Interviewer: What is the target?

Designer: A putative flavoprotein from Actinomycetota. The site spans a short strand and its neighbouring loops and helices, mixing aromatic and charged side chains.

Interviewer: The target sequence is MRILGIAGSLRAGSYNRELLRLARTLLPPGVELVEWDGLRELPAFDEDTEMLEHPPVERLRAAVREADAVLIATPEYNGSIPGALKNALDWASRPVEANVFRGKPVAVIGASAGAFGAVWAQAETRKVLGLMGARNADVELAVGHAATRLAPPDDELLGRLREALEQLVAEARPQSAAA

The starting minibinder is RDVSREEVIEAIEAFFREYVEERGGSREMLRAMIAVLEELTDRQLLSLLESLRASGEHDDPAFAELIEAFRRRRRR

Modelled complex:
């Protein structure tokens, strides 16, 4: 089983990248997490150009198509989805007949320097993914004060992240997909 | 004894209210922050409670008890 990890931040020192890398260490045997790292390379979504060849967009679509599930770790800007992440979702869902998120098992988690761990961005991202036709796992992980909480993570955080991963894996298994 | 979803939401709202008041925020800001709670499942609410406790500005024993009571409810 392959999970595609997407960090919603452009910066190299992203707490959400750290959270994805921590998640990779907690997967059961036979499950791998592959990080997609092309968010900065995407052009701004433009419906007039959606049919043109954009190599970074084609790489994103292929990565999502080939994954059994997608794990998104997102920061929060202005109580909402980061613009770069929303742009990736726009490209991945267009054209409509080629939407790679349709039926895709997904989970959204988040980390932030402040107290709330991007809870509003996470909820809004789940709403967007649901309207795109993805299958949201029933998970949430809001890691506040990430500079401290991830250096090093305690057993409680590791347990909560493992539980979230187990729910996403369960959603991605063929018997669960019939629901 | 079990805790209701409404008791959990009220505890989170109280935290948000204190947070906003300490920073001079508006009632409109607080209302916007609270609105997300109706969108969360019980599992998601528990995860948020645990995150708020673990973010470290307090060690209120009542918060820990609320988390444990809500965990028991979720397991049923």

Designer: Residues numbered above 100 are the target's, and the rest are the binder's. Every structure and effect here comes from prediction rather than measurement.

Interviewer: The first swap is D60S, at a loop aspartate with no steady target contact. Is the variant a stronger binder?

Designer: No, it's predicted to bind about as well. Serine makes no steady contact either, so the baseline, our best design so far, stands.

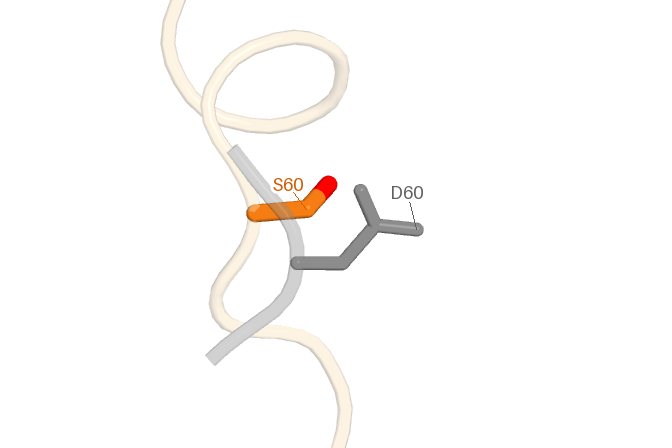
D60S, with the old side chain gray and the new one orange; target residues, blue elsewhere, are too distant to draw. These views use one predicted model apiece and draw its polar contacts as dashes; the description keeps to bonds found in a majority of the models.

Interviewer: Next, E50R and S51T in helix 3. Glu50 salt-bridges Arg160 but sits near Glu156, while Ser51 hydrogen-bonds to Arg160 and Ala142's backbone. What would you anticipate?

Designer: Essentially no predicted change, so neither is kept. Thr51 retains serine's bonds. Arg50 pairs with Glu163 but lies near Arg160, perhaps trading one charge conflict for another.

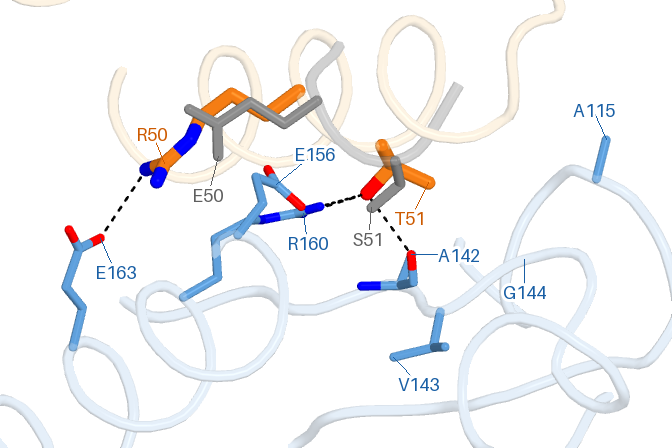
E50R and S51T near the target's Ala142, Glu156, Arg160 and Glu163.

Interviewer: E50R again, now with A32F in helix 2, where alanine grazes Trp120. How is the favourability of binding affected?

Designer: It goes up in the prediction, and both enter the baseline. Arg50 now bridges Glu156 as well as Glu163, and Arg43 gains a hydrogen bond to Asp138's backbone. Phe32 still only grazes Trp120. Charge matching may help, but neither swap is isolated.

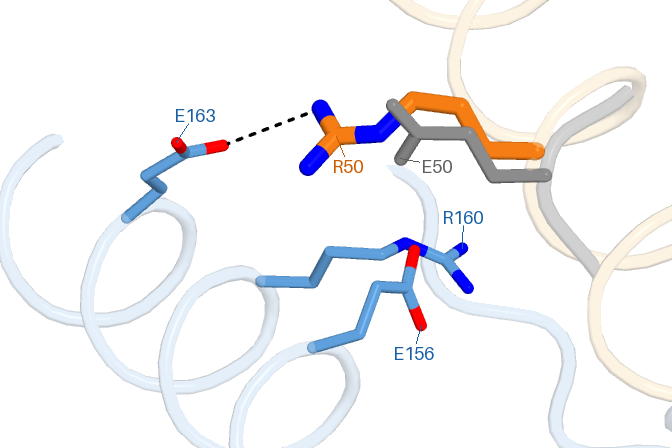
E50R among the target's Glu156, Arg160 and Glu163.

Interviewer: Now M33V and R50E. Met33, in helix 2, lies against Phe116 and Trp120, and Arg50 holds those salt bridges. Stronger?

Designer: No, it's predicted to be far weaker, with no reliable placement on the target. The starting design tolerates Glu50, so I suspect valine is too short to replace methionine, though both may contribute.

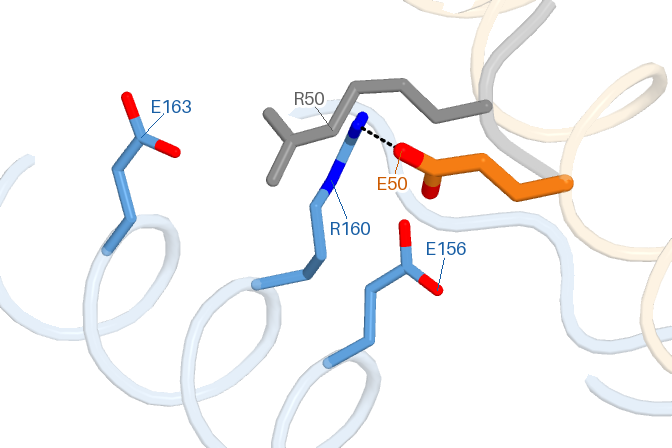
R50E beside the target's Glu156, Arg160 and Glu163.

Interviewer: What would you expect from F16P and M33Q? Phe16, in helix 1, shares Met33's aromatic partners.

Designer: A steep predicted decline, leaving no trustworthy bound structure. Proline could disrupt the helix, and glutamine brings a polar group to a greasy patch.

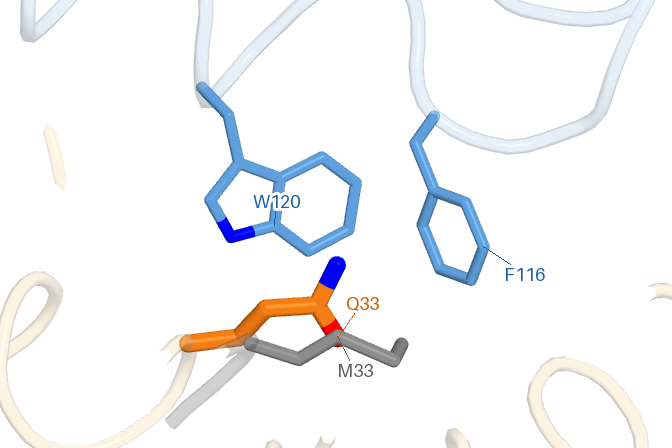
M33Q, laid onto the baseline's pose, near the target's Phe116 and Trp120.

Interviewer: Take F15L and S47V. Phe15 rests on Phe116. Ser47, in helix 3, hydrogen-bonds to Glu140 and Arg160. What happens to favourability?

Designer: The computed favourability drops sharply, and the binder's position becomes uncertain. Leucine removes an aromatic ring and valine a hydroxyl, and either loss could matter.

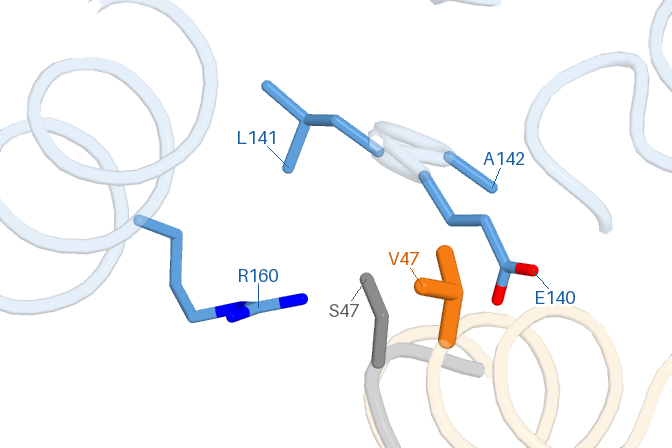
S47V near the target's Glu140, Leu141, Ala142 and Arg160.

Interviewer: Then M33L, S47D and S55D. Met33 and Ser47 sit as before, and Ser55, in helix 3, brushes Ala115, His145 and Arg149. Is this stronger?

Designer: No, far weaker by prediction, without a dependable pose. Aspartate at 47 might repel Glu140, but the other swaps could share the blame.

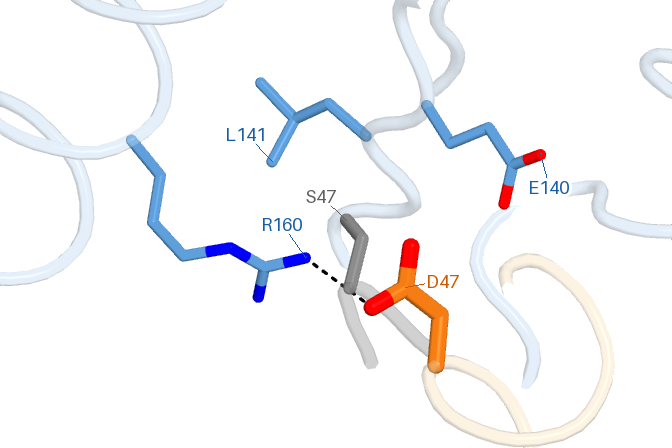
S47D beside the target's Glu140, Leu141 and Arg160.

Interviewer: Suppose we try L40R alone. This loop leucine makes only slight contact with Ala123 and Arg126.

Designer: I'd expect a decline, so Leu40 stays. Arg40 salt-bridges Glu140 but approaches the positive Arg126. Ser47 loses a hydrogen bond to Glu140, Arg43 its bond to Asp138's backbone, and Leu48 its packing against Val119. The new bridge apparently doesn't cover those costs.

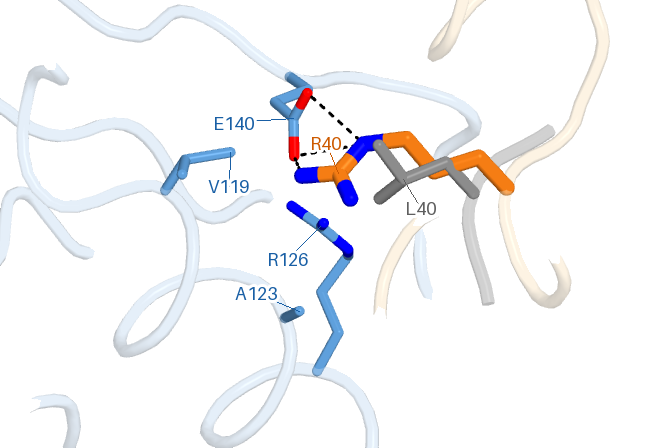
L40R among the target's Val119, Ala123, Arg126 and Glu140.

Interviewer: How do L40Y, S47D and L52Q affect favourability? They replace that leucine, the serine at Glu140, and a helix 3 leucine touching Phe116.

Designer: It falls a long way in the model, and no convincing complex emerges. Lost hydrophobic cover on Phe116, an acid beside Glu140 and tyrosine's bulk are all plausible causes.

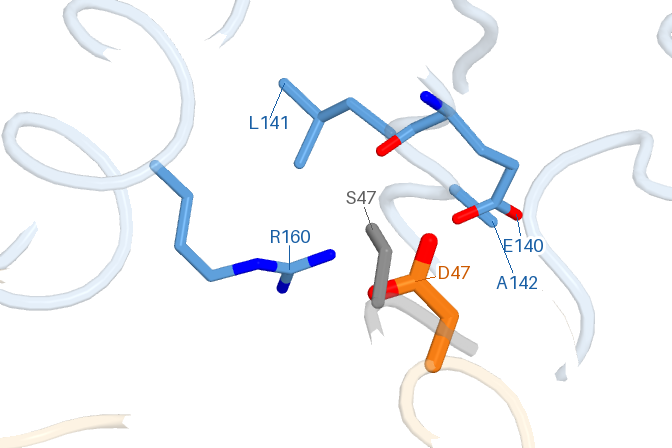
S47D, laid onto the baseline's pose, near the target's Glu140, Ala142 and Arg160.

Interviewer: This round has Y19M, L52H and S55F. Tyr19, in helix 1, joins Leu52 against Phe116, and Ser55 lightly meets the nearby loop. A stronger binder?

Designer: No, a much weaker one is predicted, with its placement unresolved. Changing these partners of Phe116 may spoil the fit, and Phe55 may crowd the loop.

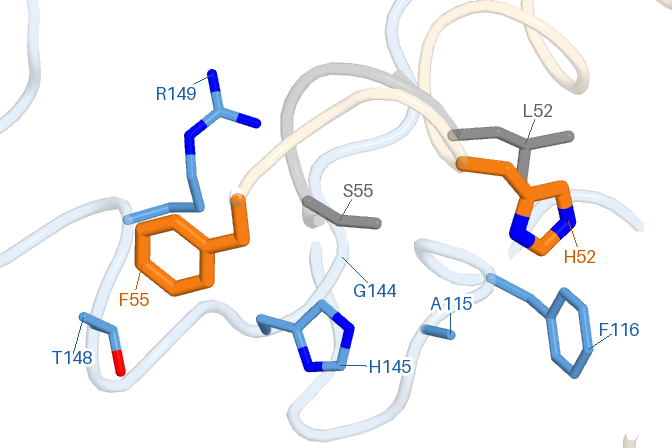
L52H and S55F near the target's Ala115, Phe116, His145 and Arg149.

Interviewer: What do you anticipate for Q44E and R50A? Gln44, in helix 3, hydrogen-bonds to Val139's backbone and leans on Glu140. Arg50 pairs with Glu156 and Glu163.

Designer: A large predicted decline, with no credible pose. Glutamate lacks glutamine's hydrogen-bond donor and adds charge beside Glu140, while alanine cannot form salt bridges. Either could be responsible.

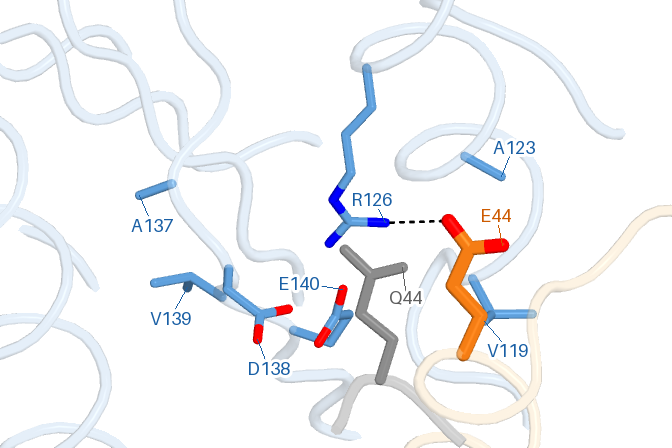
Q44E near the target's Arg126, Asp138, Val139 and Glu140.

Interviewer: And favourability with E39N and E57D? Glu39, in helix 2, skims Ala123. Glu57, in a loop, touches Ala115 and hydrogen-bonds to His145.

Designer: It's predicted to go down, so the baseline holds. Neither replacement keeps a steady contact. Aspartate preserves the charge but may be too short to reach His145, though its effect isn't isolated.

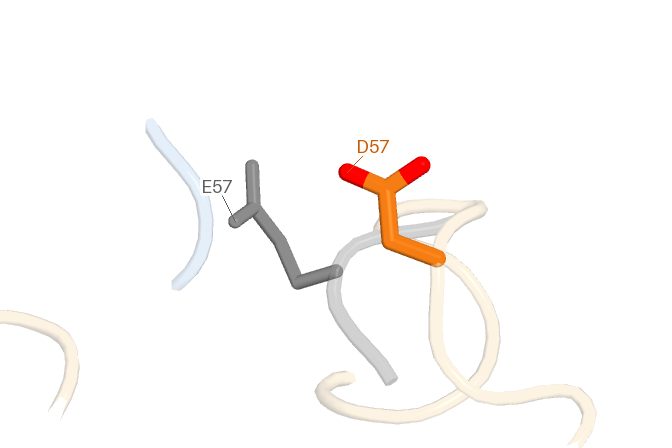
E57D, with the old binder laid onto the new pose and no target residue near enough to draw.

Interviewer: Consider Q44R, S47H and S51Q. The old residues hydrogen-bond to the backbone of Val139, Glu140 and Ala142, respectively. Does the variant bind more strongly?

Designer: No, it's modelled as far weaker and can't be placed reliably. Each replacement is larger, so together they may push helix 3 away from that backbone.

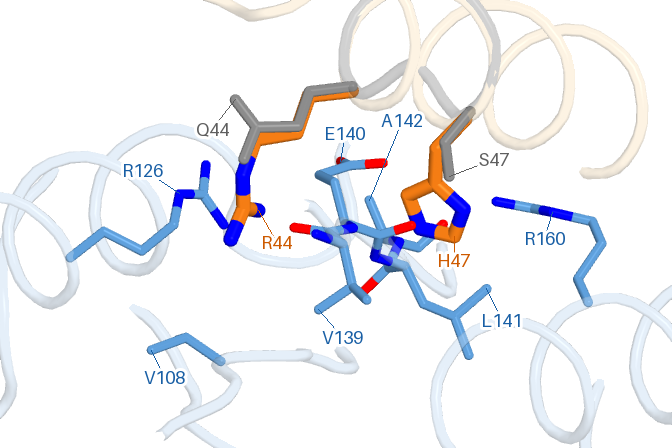
Q44R and S47H, laid onto the baseline's pose, near the target's Val139, Glu140 and Arg160.

Interviewer: What would F16V, L52F and E57Q do? Phe16 contacts Phe116 and Trp120, Leu52 contacts Phe116, and Glu57 meets Ala115 and His145.

Designer: Predicted binding declines severely, and the pose is uncertain. Shrinking one hydrophobic side chain while enlarging another may distort the packing, and neutralizing Glu57 could contribute.

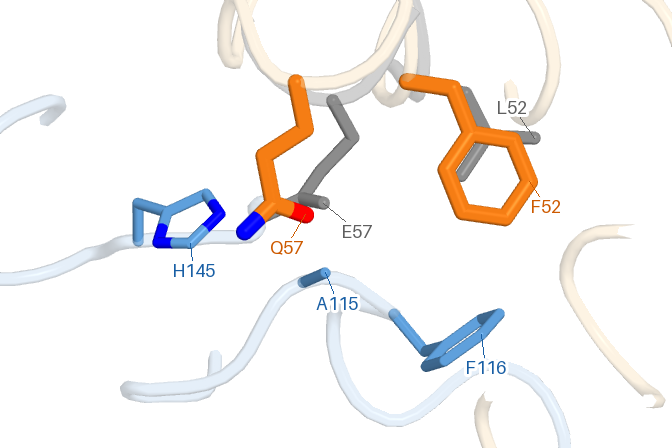
L52F and E57Q near the target's Ala115, Phe116 and His145.

Interviewer: Now S47N alone, replacing the serine bonded to Glu140 and Arg160. How does favourability respond?

Designer: It rises in the prediction, so Asn47 joins the baseline. It keeps the bond to Glu140's backbone, and its own backbone still bonds to Arg160, but serine's other hydrogen bonds go. Tyr19 gains contact with Ala115, while Arg43 loses its bond to Asp138's backbone. These contacts don't clearly explain the gain.

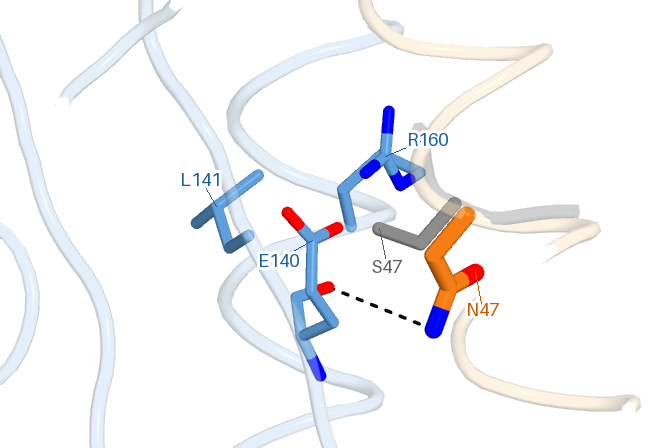
S47N beside the target's Glu140, Leu141 and Arg160.

Interviewer: Next come S26T, L40R and S51T. Ser26, in a loop, has no steady contact. Leu40 grazes Ala123 and Arg126, and Ser51 bonds to Ala142 and Arg160. Stronger?

Designer: Yes, predicted stronger, and all are carried forward. Thr51 keeps those bonds and reaches Phe116. Arg40 bridges Glu140, though still near Arg126, and Thr26 remains off the interface. Ser55 settles against Ala115, Phe116 and His145, while the Tyr19–Ala115, Met33–Phe116 and Val36–Trp120 contacts disappear. Earlier, L40R hurt and the round with S51T was neutral, so context seems to matter, perhaps including Asn47.

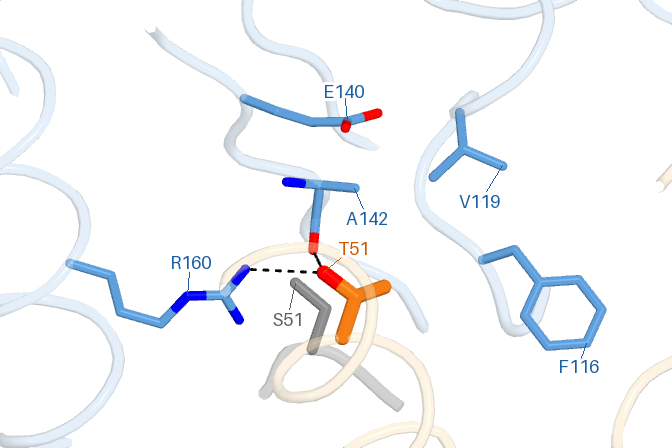
S51T near the target's Phe116, Ala142 and Arg160.

Interviewer: What do you expect from Y19L and N47D? Tyr19 rests on Phe116, and Asn47 lies against Glu140 with its backbone bonded to Arg160.

Designer: A predicted decline, so neither is kept. Leu19 still touches Phe116. Asp47 bonds to Glu140's backbone but sits near the negative Glu163, and Gln44 loses its bond to Val139. Repulsion is plausible, though losing tyrosine's ring may also count.

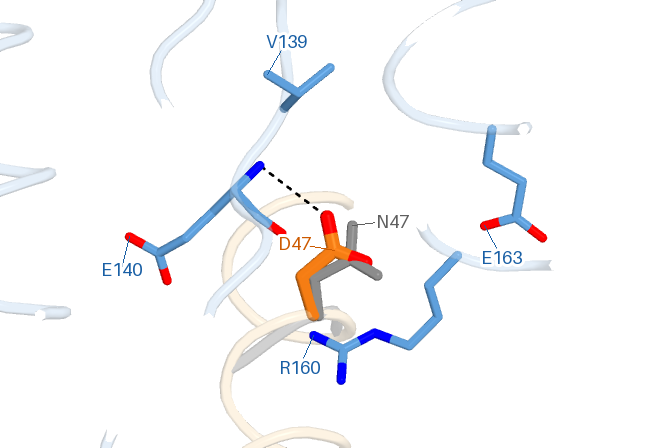
N47D among the target's Val139, Glu140, Arg160 and Glu163.

Interviewer: Which design is best overall?

Designer: The one carrying S26T, A32F, L40R, S47N, E50R and S51T. It's predicted to bind far better than the start, with a confidently modelled interface.

Its sequence is RDVSREEVIEAIEAFFREYVEERGGTREMLRFMIAVLEERTDRQLLNLLRTLRASGEHDDPAFAELIEAFRRRRRR

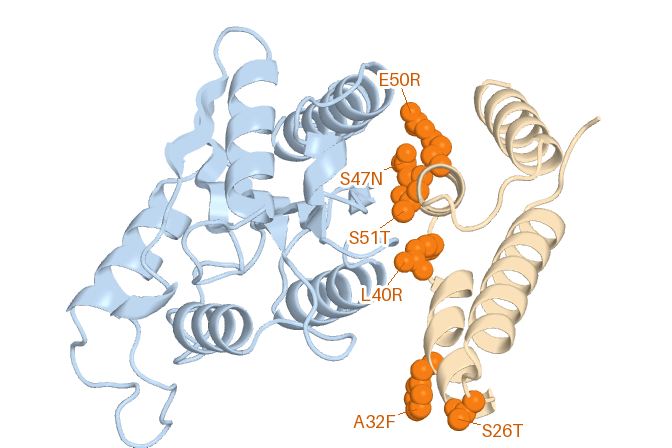
The final complex, target pale blue and binder pale orange, with side chains that differ from the start as orange spheres.

Interviewer: So what does this target want?

Designer: The predictions favor hydrophobic cover for Phe116 and Trp120, supplied by the binder's Phe15, Phe16, Tyr19, Met33 and Leu52. Along the target's stretch from Asp138 to Ala142, they favor Thr41 and Arg43 at Asp138, then neutral polar side chains: Gln44, Asn47 and Thr51. Arg50 suits the acidic helix bearing Glu163, and Ser55 and Glu57 meet the loops around Ala115 and His145. Arg40 can pair with Glu140, but appears in a better design only alongside other changes.

They argue against reshaping the hydrophobic cluster, placing acids at 44 or 47, crowding the strand with large side chains, or shortening Glu57. Those warnings come from combined swaps, so they are less certain for any single position.